# Fitting a nanobody to a PIN-family toxin

A surface that mixes oily side chains with charges of both signs poses a chemical problem: a binder must cover the nonpolar parts without leaving a buried charge unpartnered. The target here, a putative PIN-family toxin from a Planctomycetota toxin-antitoxin system, presents such a surface across its helices and adjoining loops. Nothing has been assayed, and all structures and effects on binding are model predictions.

Target: MRVVFDTNVLFSAFASRGLCEAVFEVCLASHELVLSKFILDELSRHLDRKARMSPKQSKEVIGFLKRHSILVEPLSLPAEACRDPQDVPILGTAVAGKAEVIVTGDKDLLDLGSFDGVEVLSPRAFYERLL

Starting nanobody: QVQLVETGGGLVQPGGSLRLSCAASGFIVEYSRMGWARQVPGKGLEWVSRIDFVGFISYQDSVKGRFTISRDNAKSTVYLQMNSLKPEDTAVYYCAKEVYEDGEIIPLWGQGTQVTVSS

This is the structural model for those sequences.
């Protein structure tokens, strides 16, 4: 299936050990990761600020993701598509990439449940779906 | 199913070298966090080295500069080059894949390979 991971799920997969890492590994092995420049730019800032990665290390993470994902330009959507307008590009990425699932811990996205045929799941819910 | 098979252990004199190999199957090494752990008599299991899917590497302080982890993704194999071996490196060495189980990260091990450093 085609899957979008939001920025924080991607960050957790690289910066910590746990559920996000596990679902990311399964996605790389058996699914198609859909990303956008918006998500990758946001991730790069998080890697610099929160994980204290060097510019070289951040580039290696971003380069890895580009090589192992389908990159799309987010569909332009109304600001009202989500309670938090900063999450709208995540929805736009999923629609443009014809994703089946968005994996996110963001309450505003999760409260949608679905958007334009795209299912919104927590990392836990996605992991359990893969079992 | 995940399988890990360690080889390359043996008896070596202090200052010597060994190269351990871990043949992996049932998963893609490139997309995994892999590593080596060892069971030192009287200390239990301790991790030795890790390599993640981007290729970032970490070592236990006591082996830095002497041990080198590497992988060959096409051969599904992880290596541990051990140089300047000391008697305190004597242990059973295990290849590890970290997996998520019921809220925890746990290691899956192979059967291990004995490394003995002695005169």
């Amino acid at each position: 299936m085609r899957v979008v991971f939001d920025t924080n799920v991607l960050f957790s997969a690289f910066a910590s050990r746990g559920l996000c890492e596990a679902v990311f590994e399964v996605c790389l092995a058996s699914h198609e990761l859909v990303l956008s420049k918006f998500i990758l730019d946001e991730l790069s800032r998080h890697l610099d600020r929160k994980a204290r990665m060097s510019p070289k290390q951040s580039k290696e993470v971003i380069g890895f993701l580009k090589r192992h994902s389908i990159l799309v330009e987010p569909l332009s959507l109304p600001a009202e598509a989500c309670r938090d307008p900063q999450d709208v590009p995540i929805l736009g990425t999923a629609v443009a990439g014809k994703a089946e699932v968005i994996v996110t811990g963001d309450k505003d996205l999760l409260d949608l449940g679905s958007f334009d045929g795209v299912e919104v799941l927590s990392p836990r819910a996605f992991y359990e779906r893969l079992l | 199913q995940v399988q890990l098979v360690e080889t390359g252990g043996g008896l070596v004199q202090p200052g010597g070298s060994l190269r351990l190999s871990c043949a992996a199957s049932g998963f893609i090494v490139e997309y995994s966090r892999m590593g080596w752990a060892r069971q030192v008599p009287g200390k239990g299991l301790e991790w030795v080295s890790r390599i993640d899917f981007v290729g970032f590497i970490s070592y236990q302080d006591s082996v830095k500069g002497r041990f080198t982890i590497s992988r060959d993704n096409a051969k599904s194999t992880v290596y541990l080059q051990m140089n300047s071996l000391k008697p305190e490196d004597t242990a059973v060495y295990y290849c590890a894949k970290e997996v998520y189980e019921d809220g925890e990260i746990i290691p899956l091990w192979g059967q291990g390979t004995q490394v003995t450093v002695s005169s």

Numbering is sequential along each chain and follows no antibody scheme. The target's helices supply nonpolar F14, F24, L28, V61 and F64, acidic E21 and E25, and basic R67, while a loop carries R17, G18 and L19. Every swap is made in the nanobody, and each mutant is built on and compared with the running best.

## 1. V54P

The prediction flags V54P, in CDR2, as probably tighter than the starting design. Valine lies against target F14, E60, V61 and F64, whereas proline meets M53, Q57 and V61 and hydrogen-bonds through its backbone to Q57. The pose shifts, and binder E30 gains a salt bridge to target R67. Proline's rigid ring may favor this new seating. V54P is carried forward.

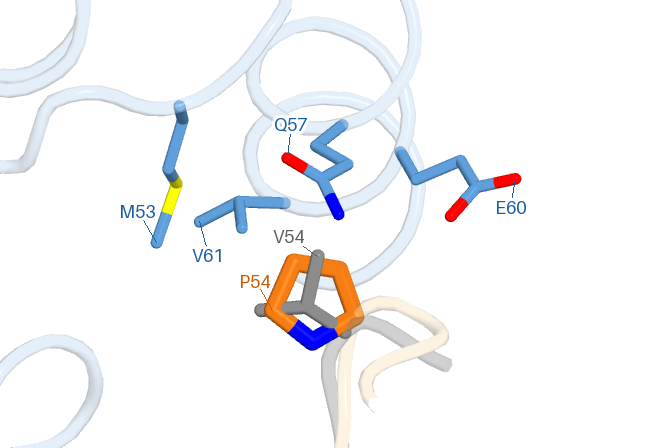
V54P near target M53, Q57, E60 and V61, with the old binder overlaid on the new pose, the old side chain gray, the new orange and target residues blue. These views use one predicted model apiece and draw its polar contacts as dashes; a bond that most other predictions lack is treated as absent in the text.

## 2. Y31R

Here Y31R, in CDR1, sharply lowers predicted binding. In the shifted pose, tyrosine nestles among target F14, E21, F24, E25, L28 and F64. Arginine keeps the nonpolar neighbors and forms a salt bridge with E21, but binder S32 loses its hydrogen bond to target E25. The ion pair probably cannot repay the cost of placing a charge in such oily surroundings.

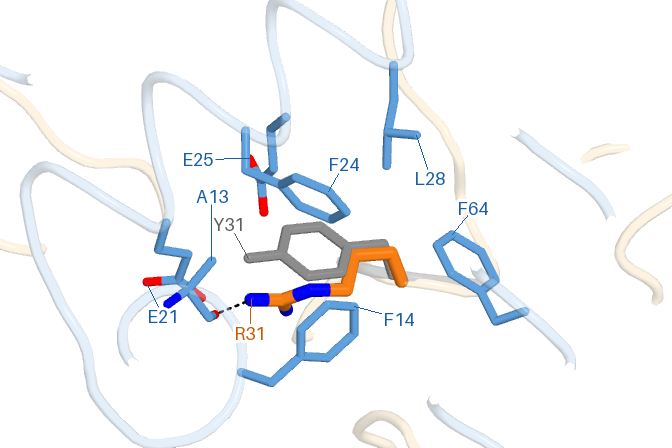
Y31R among target A13, F14, E21, F24, E25, L28 and F64.

## 3. Y100K

Computed for Y100K, in CDR3: much weaker binding to the target. Tyrosine covers target G18, L19, A22 and Y127 and hydrogen-bonds to R124. Lysine only grazes R17 and G18, suggesting that a flexible, charged chain cannot replace a broad ring on this patch.

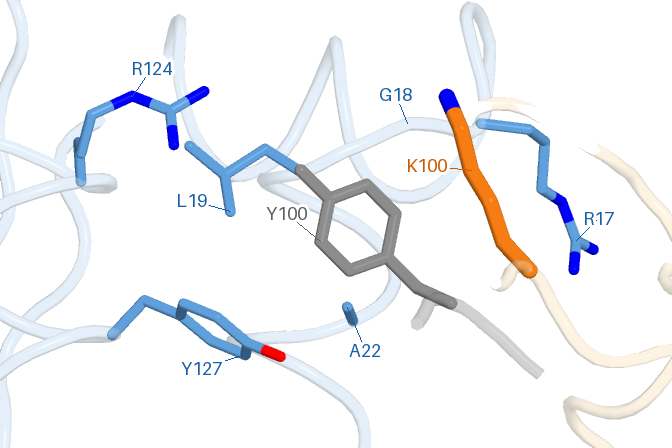
Y100K near target R17, G18, L19, A22, R124 and Y127.

## 4. R33T

R33T, in CDR1, is flagged in the model as probably far looser than the running best. Arginine forms a salt bridge with target E21 and hydrogen-bonds to the S16 backbone, despite the like charge of nearby R17. Threonine offers just a hydrogen bond to E21, and binder E30 loses its pairing with target R67. Arginine's reach and charge apparently outweigh the repulsion.

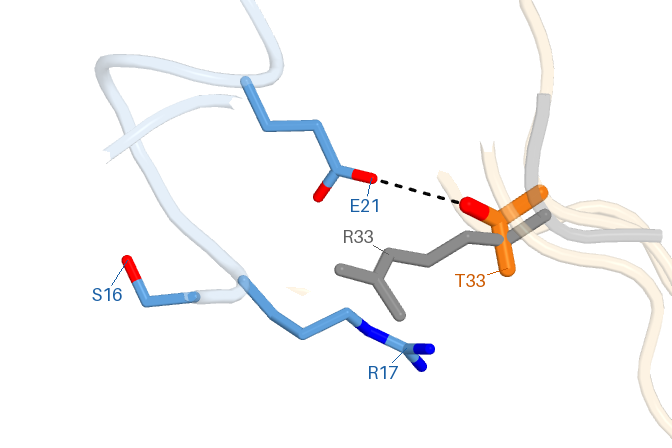
R33T beside target S16, R17 and E21.

## 5. E30R

Here E30R, in CDR1, is expected to lower binding greatly. Glutamate rests on target F64 and pairs with R67, so reversing its charge plausibly turns attraction into repulsion. The mutant cannot be placed reliably, however, and its contacts remain unknown.

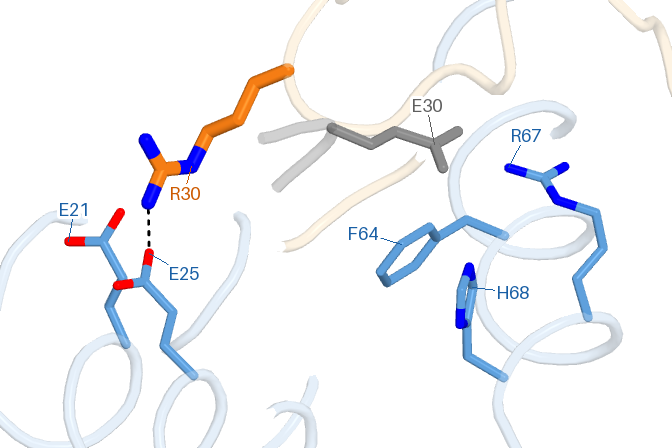
E30R with target E21, E25, F64, R67 and H68.

## 6. I28N/Y31F

For I28N/Y31F, both in CDR1, the computed result is weaker binding. Binder I28 touches target L28, but asparagine finds no lasting partner. As the pose shifts, the ring at position 31 loses its hydrogen bond to the target A13 backbone and sits against L28, A29, F64 and H68. This mutant alone cannot separate the two swaps.

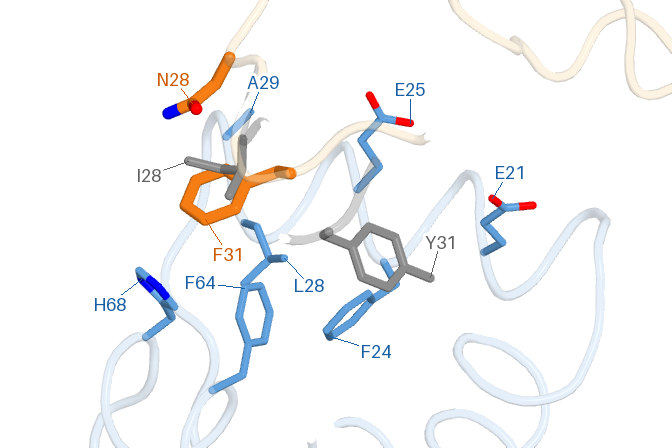
I28N/Y31F near target F24, L28, A29, F64 and H68.

## 7. Y31F

The prediction flags Y31F alone as probably indistinguishable from the running best. Phenylalanine gives up the hydrogen bond to target A13 but keeps the ring's other neighbors, so the ring seems to matter more than the hydroxyl. The previous loss therefore likely comes from I28N, alone or in combination. The running best retains Y31.

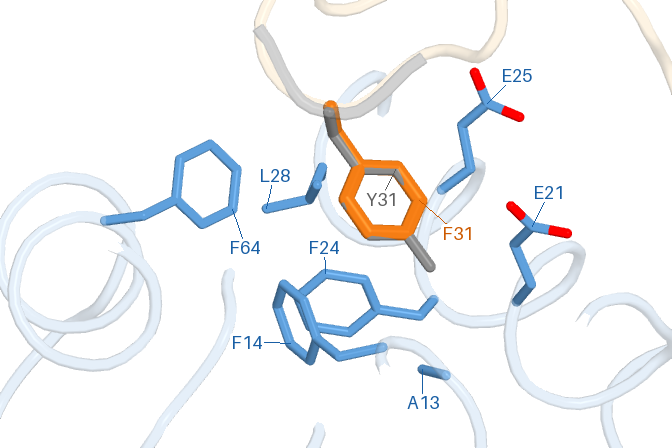
Y31F among target A13, F14, E21, F24, E25, L28 and F64.

## 8. I105Y

Here I105Y, in CDR3, raises predicted binding. Isoleucine merely brushes target R17, G18 and E21. Tyrosine settles against them and hydrogen-bonds to the backbone of G18 and A22. A longer side chain with a polar tip seems well suited to this junction of loop and helix. I105Y joins V54P in the running best.

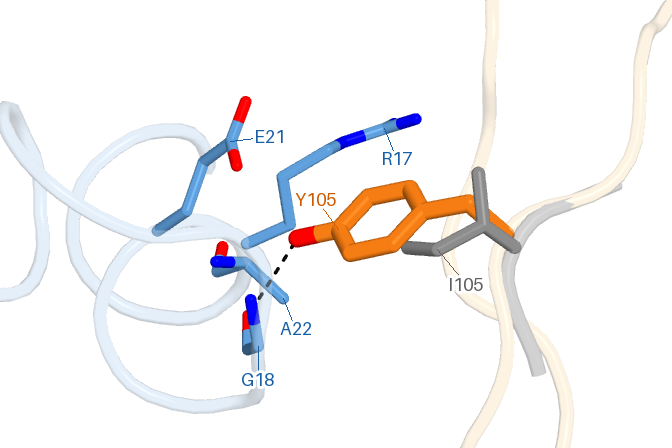
I105Y beside target R17, G18, E21 and A22.

## 9. D52Q/E98D

Computed for D52Q/E98D: tighter binding to the target. Position 52, in CDR2, makes no persistent target contact before or after, and either acid at position 98, in CDR3, pairs with target R17. Elsewhere, binder F53 regains contact with target E60, and binder P54 its backbone hydrogen bond to target Q57. The benefit may be indirect and cannot be assigned to either swap. Both are carried forward.

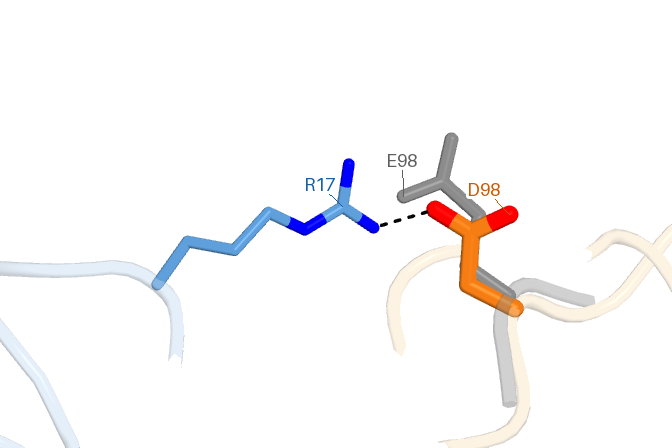
E98D beside target R17.

## 10. P54K/Y105E

P54K/Y105E, spanning CDR2 and CDR3, is predicted to be far looser than the running best. Lysine trades proline's contacts for target E60 and comes close to positive R67. Glutamate loses tyrosine's hydrogen bonds and approaches negative E21 on the target. Each swap brings like charges together, so either or both could be responsible.

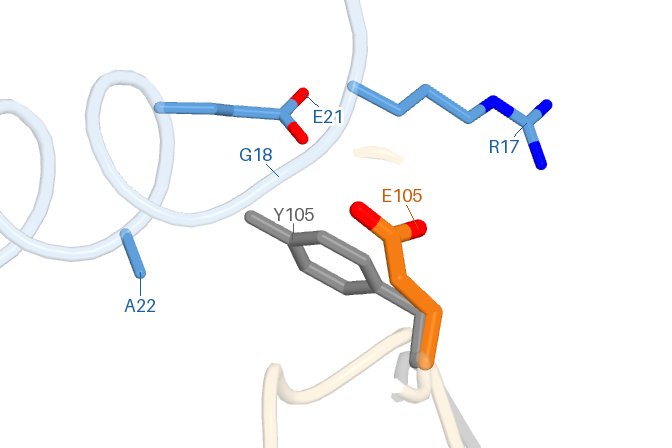
Y105E beside target R17, G18, E21 and A22.

## 11. Y100N

Here Y100N lowers modelled binding steeply. Asparagine hydrogen-bonds to target E21 and the G18 backbone and still touches A22, but it leaves L19 and Y127. Binder D102 picks up target Y127, while binder Y105 loses part of its hold. As with lysine, a polar side chain appears to be a poor substitute for the ring.

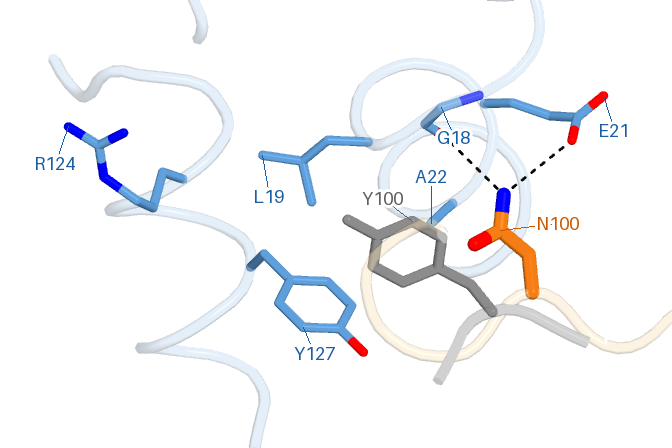
Y100N near target G18, L19, E21, A22 and Y127.

## 12. P54V

Computed for the reversion P54V: much weaker binding. Valine abandons target M53 and Q57 and returns to F14, E60, V61 and F64, while binder E30 loses target F64 and R67. This mirrors the first mutant and supports the inference that proline in CDR2 helps determine where CDR1 lands.

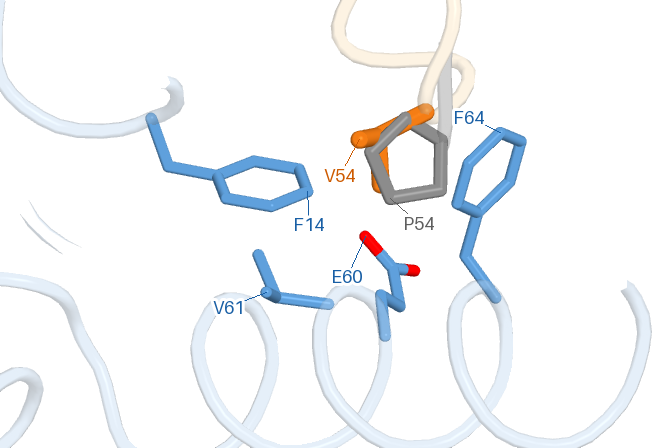
P54V near target F14, E60, V61 and F64, with the old binder overlaid on the new pose.

## 13. G26A

The model flags G26A, in CDR1, as probably no different from the running best. Glycine and alanine both just skim target A29, so an added methyl group at this rim presumably has little to act on. G26 stays.

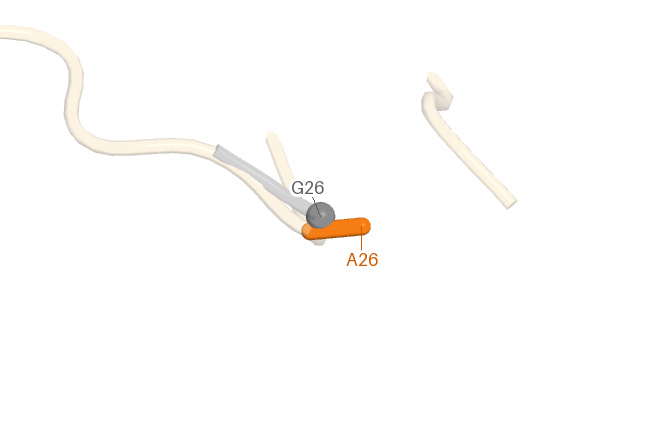
G26A, with no target residue near enough to be drawn.

## 14. F53Y

Here F53Y, in CDR2, greatly lowers predicted binding. Phenylalanine lies against target F14, E60, V61 and F64. Tyrosine keeps F14 and F64 but moves toward F24 and hydrogen-bonds to E25. The pose shifts, and binder E30 parts from target R67. Satisfying the added hydroxyl may pull the nanobody out of a more favorable seat.

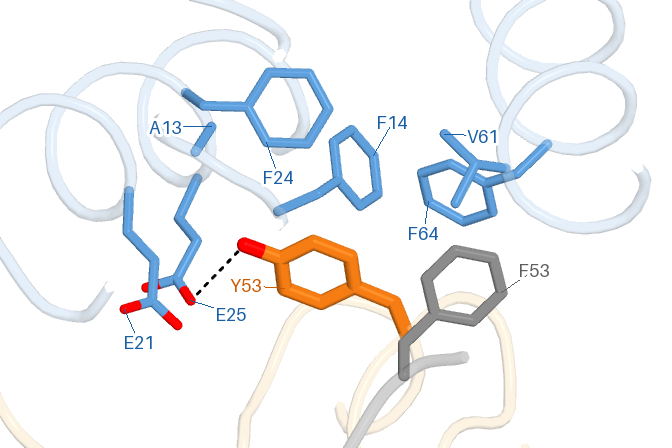
F53Y among target F14, F24, E25, V61 and F64.

## 15. S32Y/Y100F

For S32Y/Y100F, the computed binding is much weaker. In CDR1, tyrosine leans on target E25 where serine made a hydrogen bond. In CDR3, phenylalanine keeps target L19, A22 and Y127 but loses G18. The pose shifts, and binder Y31 loses target A13 and F14. Crowding at position 32 is a plausible cause, but neither swap is tested alone.

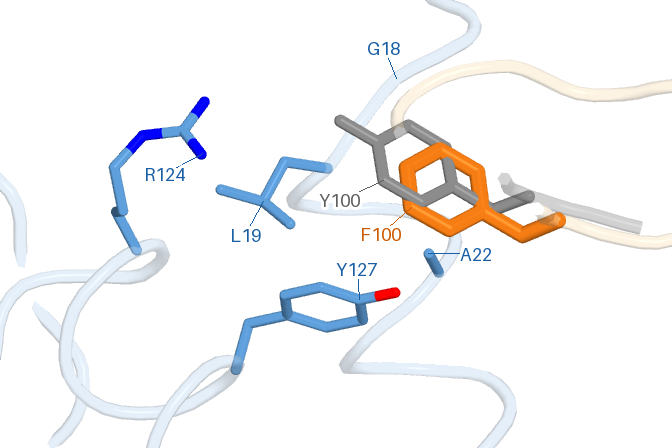
Y100F near target G18, L19, A22, R124 and Y127.

## What this target wants from a binder

The best design overall is D52Q/V54P/E98D/I105Y. It is predicted to bind far better than the starting nanobody, and its interface is modelled with confidence.

Final nanobody: QVQLVETGGGLVQPGGSLRLSCAASGFIVEYSRMGWARQVPGKGLEWVSRIQFPGFISYQDSVKGRFTISRDNAKSTVYLQMNSLKPEDTAVYYCAKDVYEDGEYIPLWGQGTQVTVSS

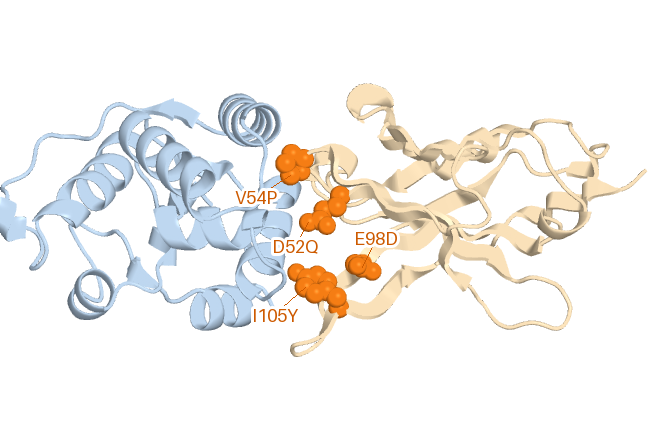
The final complex, with the target pale blue, the binder pale orange and the side chains of D52Q/V54P/E98D/I105Y as orange spheres.

The predictions favor aromatic rings over the target's nonpolar surface. Tyrosine or phenylalanine at binder position 31 and phenylalanine at 53 cover the region around target F14 and F64. Binder Y100 spans target L19, A22 and Y127, while binder Y105 reaches the backbone at target G18 and A22. Proline at binder position 54 appears to set the pose, a nonpolar side chain at 28 probably helps, and Q52 and D98 are favored as a pair.

Around these rings, the predictions favor complementary charges: binder E30 with target R67, binder R33 with target E21, and binder D98 with target R17. Target E25 is met by the binder's small S32 and by K97, which is never varied.

They disfavor charged or small polar replacements for the rings, a reversed charge at binder position 30, a short neutral side chain at 33 and a hydroxyl on the ring at 53. A new hydrogen bond or salt bridge is no guarantee of progress, since several mutants gain one and are still predicted to bind far more weakly. The favored design adds polar contacts while keeping its nonpolar cover.